# Side-chain swaps in a minibinder against a retrotransposon Copia-like N-terminal domain-containing protein

The target is a retrotransposon Copia-like N-terminal domain-containing protein from the Heliantheae alliance.

Target sequence: MAKDDIPDPSASKPNPLHPAYSVSNIQTKIRVLDGSKVTYSSWVTLFRLHLLAYKVLDHITGAPPPIATSPDLPCWQELDALVLQWIYSTVSDELLNRILAPNTIAYTAWSKLEKIFLSNKKA

Starting binder: SLLELRRAAAREVIASAEELIRLVKGDEETIRQISEETIRQIREQIPDPAEAEGLIERHLRAFRAAQ

This is the structural model for those sequences.
Amino acid sequence: MAKDDIPDPSASKPNPLHPAYSVSNIQTKIRVLDGSKVTYSSWVTLFRLHLLAYKVLDHITGAPPPIATSPDLPCWQELDALVLQWIYSTVSDELLNRILAPNTIAYTAWSKLEKIFLSNKKA
Amino acid sequence: SLLELRRAAAREVIASAEELIRLVKGDEETIRQISEETIRQIREQIPDPAEAEGLIERHLRAFRAAQ
């Protein structure tokens, strides 16, 4: 037996040291997307750079959430709620009205924005 | 002009990267990923290779100074 004790990573607790928890003012760092003064391409670039820095980029890439019985789900949901709030706080009121939904995750809001802007480019 | 818009986009990415690197100081892997993404964006936005490499060198000097 080469290894007798392997820590169970699924027995995790909220990690208050996660860098996303240190973000208090994302809307002062990312200009509000409105489709004119701040284009979708520019907003996406800076938004992705921030999510990379705060180690939450996987919340907008389509990676599946933990399953409902996973002990990791509460921590994941807290981080996802931060990313969702950051999306909602960095889009114009008009865009917010179009993407706001109850009981949703960041990837859904992200995908709604993508559909708004990239389906229009097909014309 | 389109070229001026691309230059402005590159400068904005560089400025954001410098700020983010200071905010995540001590996380060497994340800092490297931020710098690599910044370099990628400069090359994507700036079609003249000599100009792109000049901006990358400026970024790398600022990156080292921020650490």

All structures and outcomes here are computational predictions, with no experimental check.

## Leu20Glu

The predicted verdict on Leu20Glu was a severely impaired binder. In the binder's first helix, Leu20 had rested against the target's Leu49, His50, Ala53 and Tyr54. With glutamate, no reliable pose emerged, probably because this largely nonpolar patch offered little to compensate for burying a charge.

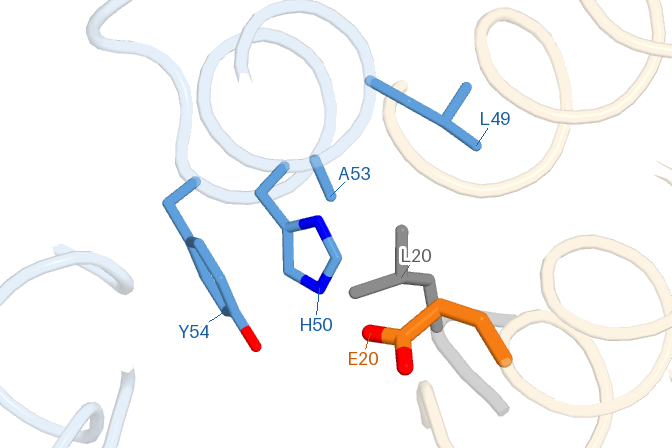
Leu20Glu overlaid on the earlier pose near target Leu49, His50, Ala53 and Tyr54, with the old side chain gray, the new one orange and target residues blue. Throughout, dashed lines are the polar contacts of just the one model drawn; the text follows the consensus of the predictions, so the two can differ.

## Glu37Thr

Put simply, Glu37Thr was predicted to make the binder stick more tightly. Both side chains reached from the second helix to the target's Leu49, so the contacts alone did not explain the gain. A small, uncharged residue may be a better neighbor for leucine. The swap was carried forward.

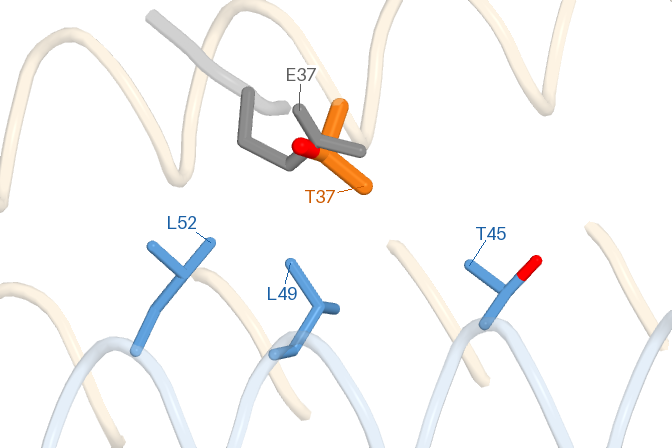
Glu37Thr with target Thr45, Leu49 and Leu52.

## Glu19Asn

According to the model, Glu19Asn likely diminished binding. Glu19, in the first helix, had formed a salt bridge with the target's Lys29. Asparagine, shorter and neutral, found no lasting partner, which suggested that the charge pair mattered.

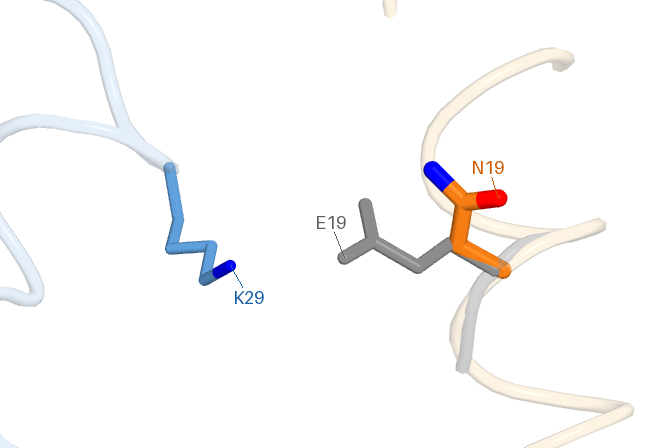
Glu19Asn with target Lys29.

## Leu20Tyr

The Leu20Tyr variant was predicted to engage the target far less strongly than the best design so far. Leucine's fit against target Leu49, His50 and Ala53 gave way to a complex that could not be placed with confidence. The rigid ring and its hydroxyl may have been too much for the space.

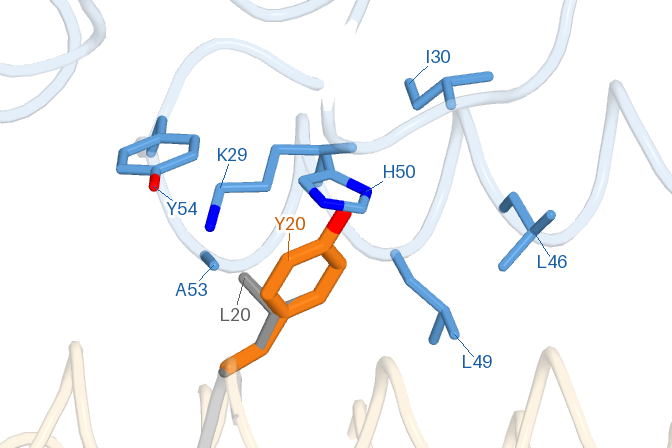
Leu20Tyr overlaid on the earlier pose near target Leu49, His50, Ala53 and Tyr54.

## Glu12Asp

Set against the best design so far, Glu12Asp was a roughly equivalent binder in the prediction, and it was not kept. The shorter acid in the first helix preserved the salt bridge to target Arg31 but stopped packing against that residue and Leu46. Elsewhere, binder Val13 lost target Thr45, while binder Leu20 and Thr30 picked up target Tyr54 and Leu52, respectively. Charge seemed to matter more than reach.

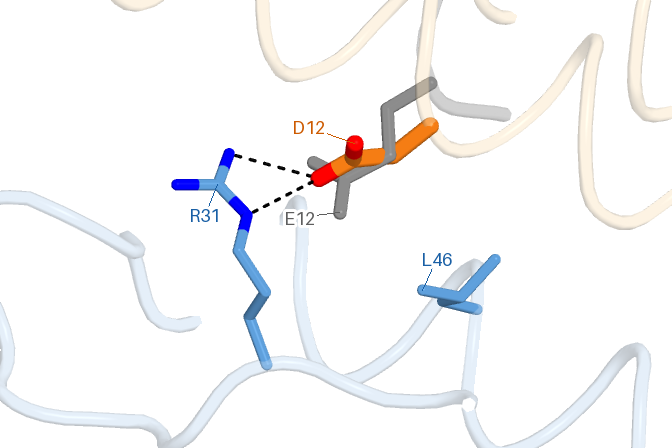
Glu12Asp with target Arg31 and Leu46.

## Thr38Ile

For Thr38Ile, the computed verdict was a badly impaired binder. Thr38, in the second helix, had only grazed target Leu49, and isoleucine made no consistent contact. Despite some new packing elsewhere, binder Glu12, Glu19 and Leu23 lost their respective contacts with target Leu46, Lys29 and Tyr54. The extra bulk may have shifted how the binder's helices sat together.

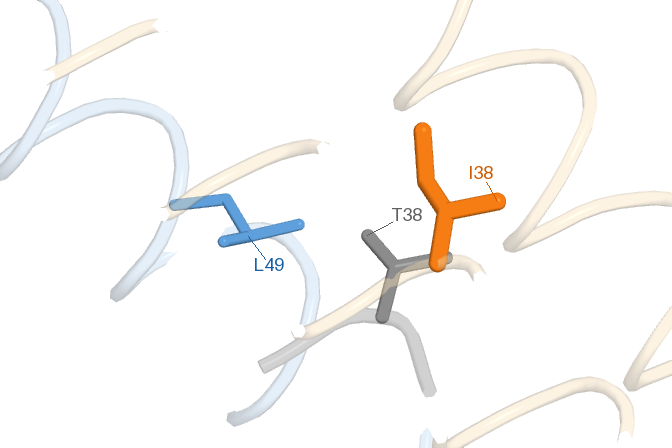
Thr38Ile with target Leu49.

## Ser16Met

In short, Ser16Met was expected to loosen the binder's hold. Ser16, in the first helix, had lightly brushed target Leu46 and His50. Methionine packed against target Lys29 and Leu46, and binder Glu19 also gained packing on Lys29. The added contact did not account for the decline, though a long side chain may have crowded a spot suited to a small one.

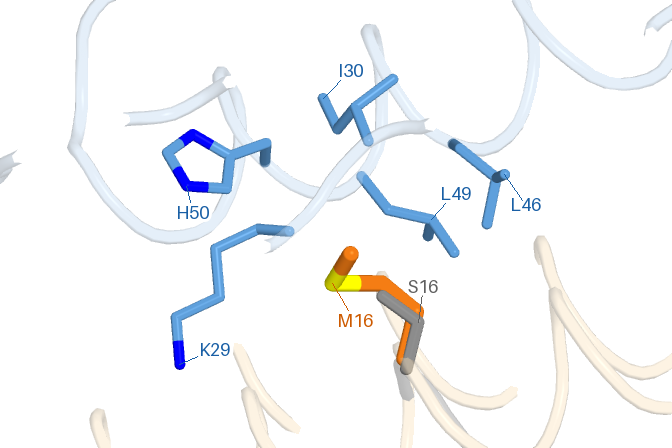
Ser16Met with target Lys29, Leu46 and His50.

## Val13Ala

Going by the model, Val13Ala likely reduced binding. Valine in the first helix had sat against target Thr45 and Leu46, whereas alanine only skimmed those residues and Leu49. Removing two methyl groups probably left a gap, and a new contact between binder Thr30 and target Lys55 evidently did not make up for it.

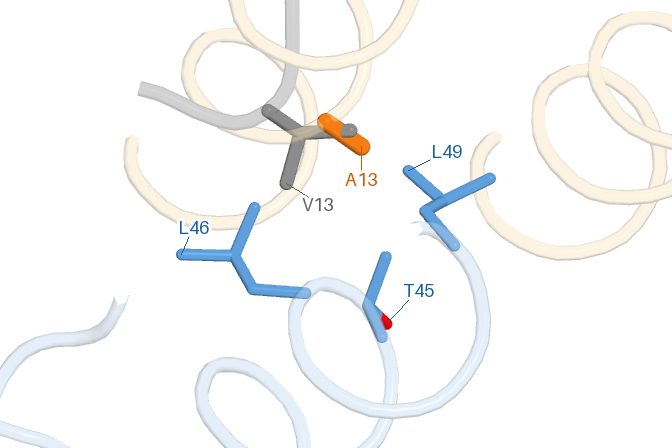
Val13Ala with target Thr45, Leu46 and Leu49.

## Val24Tyr

Val24Tyr engaged the target much more weakly in the model than the best design so far did. Val24, late in the first helix, had nestled against target Ala53, and with tyrosine there was no trustworthy pose. Packing against an alanine brings the helices close, probably too close for an aromatic ring.

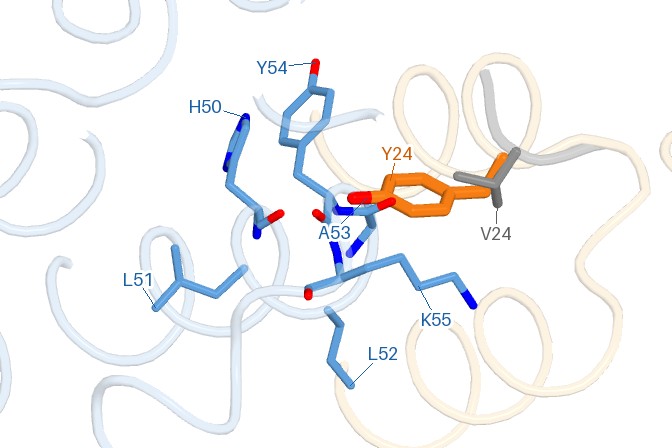
Val24Tyr overlaid on the earlier pose near target Leu52, Ala53, Tyr54 and Lys55.

## Ile34Asp

Compared with the best design so far, Ile34Asp was a far weaker predicted binder. From the second helix, Ile34 had covered target Leu49, Leu52 and Ala53. With aspartate, the model settled on no convincing arrangement. Those hydrocarbon side chains could offer a carboxylate nothing to replace the water it would shed.

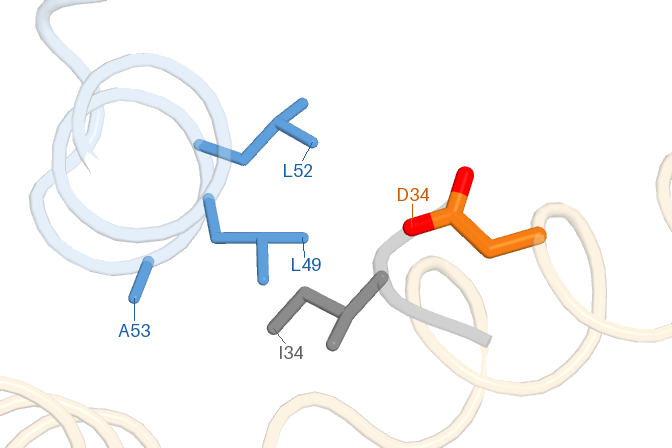
Ile34Asp overlaid on the earlier pose near target Leu49, Leu52 and Ala53.

## Leu20Val

The model's verdict on Leu20Val was a greatly impaired binder. Where leucine had met target Leu49, His50 and Ala53, valine left the binding pose uncertain. Being hydrophobic was apparently not enough, since valine is shorter, branches next to the backbone and is less comfortable in a helix.

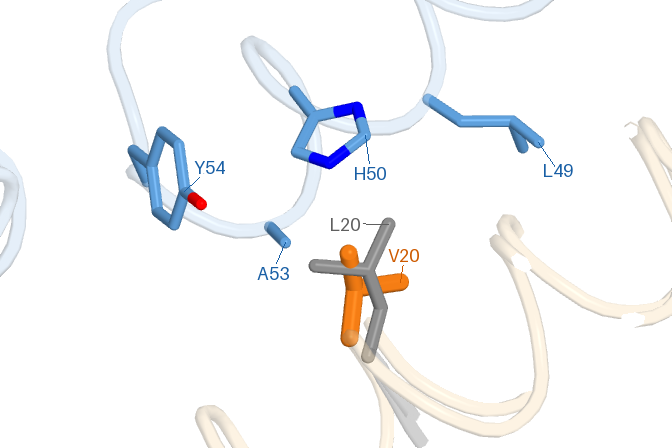
Leu20Val with target Leu49, His50, Ala53 and Tyr54.

## Gln33Leu

Simply put, Gln33Leu was predicted to make the binder stick far less tightly. Glutamine and leucine both lay against target Leu52 from the second helix, and the contacts left the drop unexplained. Pairing leucine with leucine looked chemically reasonable, but this position may favor a polar tip that can face water.

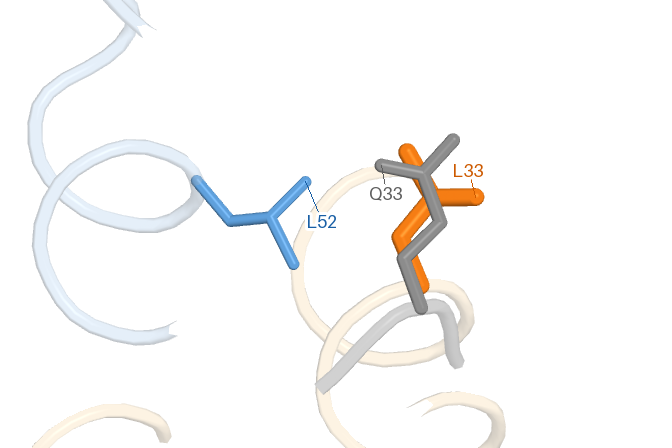
Gln33Leu with target Leu52.

## Gln45Asp

From what the model said, Gln45Asp likely enhanced binding. This second-helix position made only glancing contact with target Ser41 before and after, but binder Gln41 gained a hydrogen bond to that serine. The benefit may therefore have been indirect. The swap joined Glu37Thr in the best design so far.

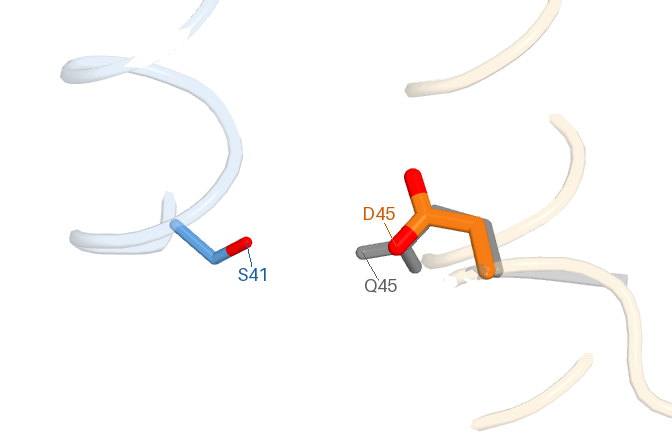
Binder swap Gln45Asp with target Ser41.

## Glu19Arg

The Glu19Arg variant was computed to engage the target less strongly than the best design so far. Arginine hydrogen-bonded to target His50 but gave up the salt bridge to target Lys29. As with asparagine, the missing negative charge was the likely cost, and this time like charges may also have repelled.

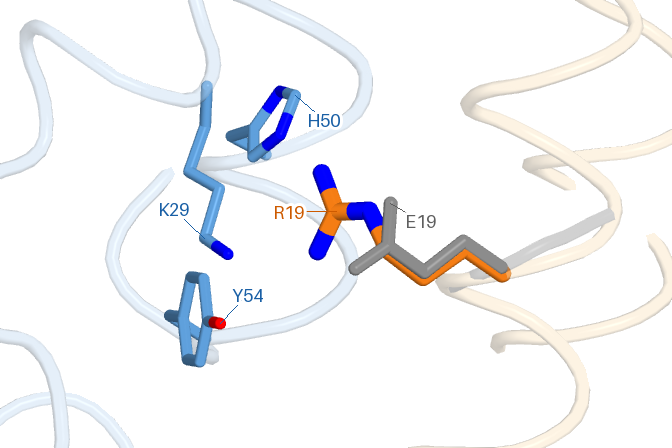
Glu19Arg with target Lys29, His50 and Tyr54.

## Glu12Tyr

Next to the best design so far, Glu12Tyr was a weaker binder in the model. Tyrosine retained the packing against target Arg31 and Leu46 and added a hydrogen bond to the backbone of target Lys29, but the Arg31 salt bridge was gone. Aspartate had kept the bridge without the packing and held level, so the charge pair looked like the more valuable part.

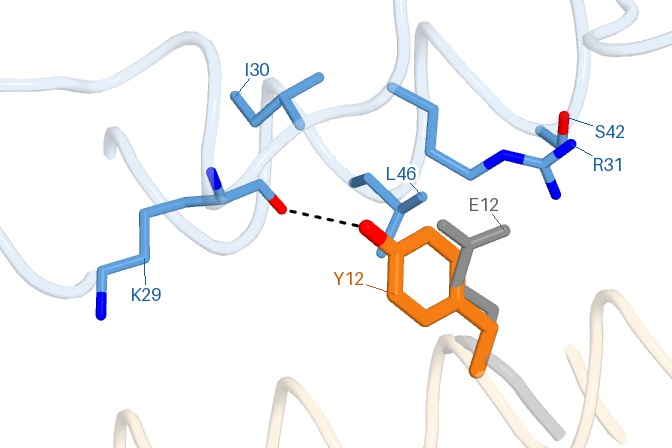
Glu12Tyr with target Lys29, Arg31 and Leu46.

## Glu19Tyr

For Glu19Tyr, the predicted verdict was an impaired binder. The ring leaned on target Lys29 in place of the salt bridge. Binder Leu20 gained contact with target Tyr54, while binder Gln41 lost its hydrogen bond to target Ser41. Asparagine, arginine and tyrosine all lacked the negative charge, the simplest explanation for their shared decline.

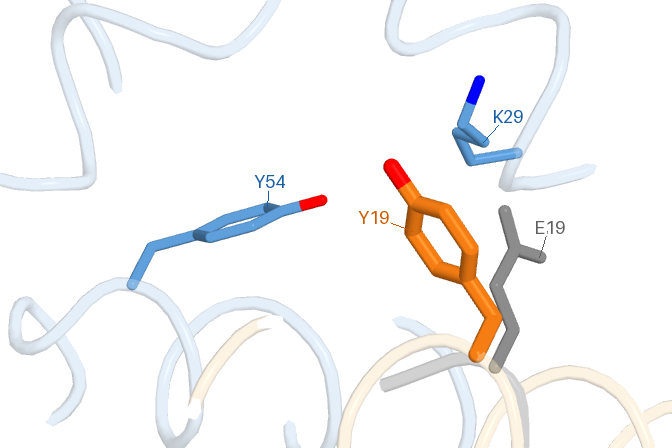
Glu19Tyr with target Lys29 and Tyr54.

## Ala17Gly

In plain terms, Ala17Gly was expected to weaken the binder's grip. Both residues made only marginal contact with target Leu49, although the hydrogen bond from binder Gln41 to target Ser41 disappeared. Glycine's flexibility may have destabilized the first helix, which carried much of the interface.

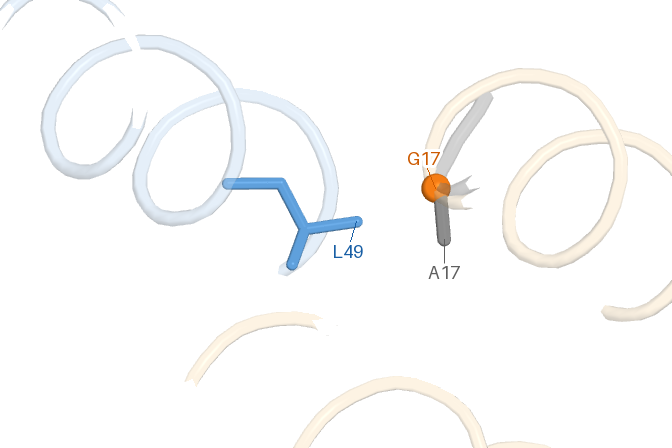
Ala17Gly with target Leu49.

## Leu20Phe

By the model's account, Leu20Phe likely diminished binding sharply. Phenylalanine kept leucine's contacts with target Leu49, His50 and Ala53 and also reached Tyr54, so lost contact was not the explanation. Together with the glutamate, tyrosine and valine results, this pointed to a site that needed leucine's particular size and shape as well as its nonpolar character.

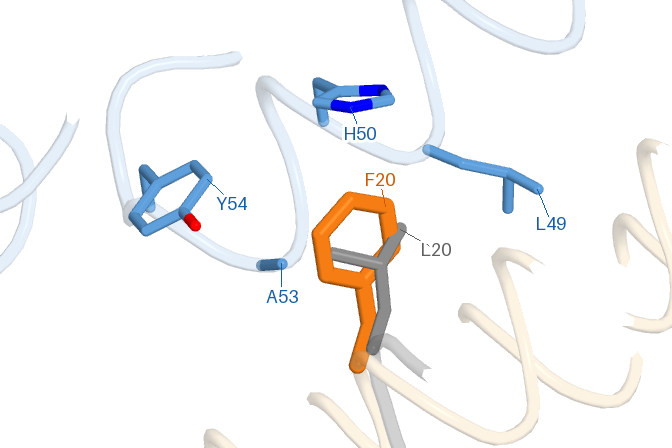
Leu20Phe with target Leu49, His50, Ala53 and Tyr54.

## Gln41Phe

The Gln41Phe variant was predicted to engage the target more strongly than the best design so far. In the second helix, Gln41 had hydrogen-bonded to target Ser41 and Thr45 and packed against the latter. Phenylalanine gave up those bonds and lay across target Ser41, Ser42 and Thr45, while binder Asp45 gained a hydrogen bond to Ser41. These small residues probably left room for a broad ring, with the aspartate taking over some of the polar role. The swap was kept.

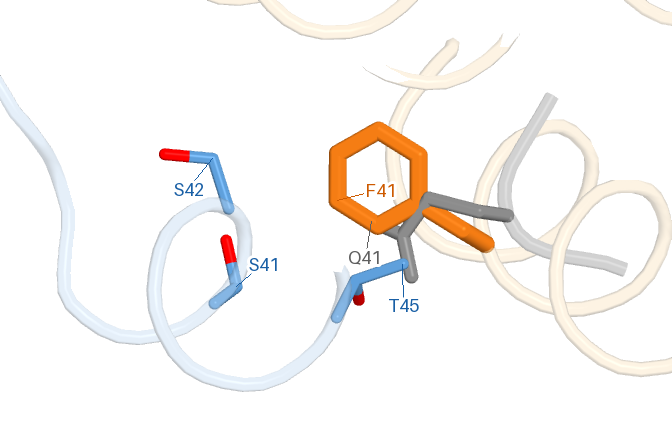
Binder swap Gln41Phe with target Ser41, Ser42 and Thr45.

## The final design

The best design overall combined Glu37Thr, Gln45Asp and Gln41Phe, all in the second helix. It was predicted to bind far better than the starting design, with a confidently modelled interface.

Final binder: SLLELRRAAAREVIASAEELIRLVKGDEETIRQISETTIRFIREDIPDPAEAEGLIERHLRAFRAAQ

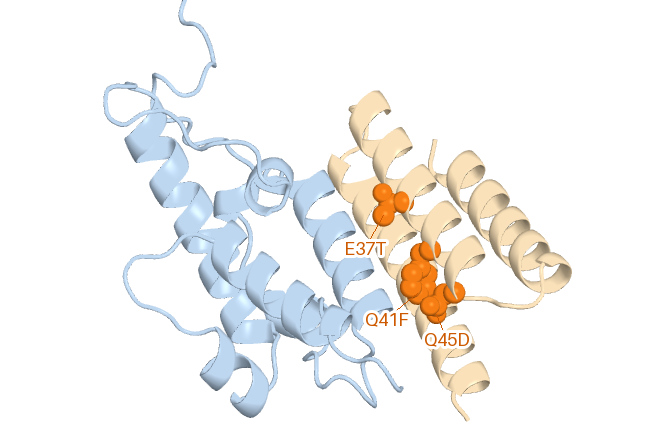
The whole final complex, with the target pale blue, the binder pale orange and the side chains that differ from the start as orange spheres.

## What this target wants from a binder

The predictions favored a closely fitted aliphatic center, with binder Leu20, Val24 and Ile34 covering the target's Leu49, His50, Leu52 and Ala53, and binder Val13 against target Thr45 and Leu46. Around it, they favored acids at binder positions 12 (glutamate or aspartate) and 19, facing target Arg31 and Lys29, respectively. Binder Asp27 also paired with target Lys55, though it was never varied.

Along the second helix, the model preferred Thr37 beside target Leu49, Phe41 over target Ser41, Ser42 and Thr45, and Asp45 within hydrogen-bonding reach of Ser41.

The predictions argued against putting acids in the nonpolar center, resizing binder Leu20, enlarging Val24 or trimming Val13. They also disfavored glycine at binder position 17 and the larger or more hydrophobic replacements tried for Ser16, Gln33 and Thr38. Added contact helped only in some places, and it never made up for a lost salt bridge.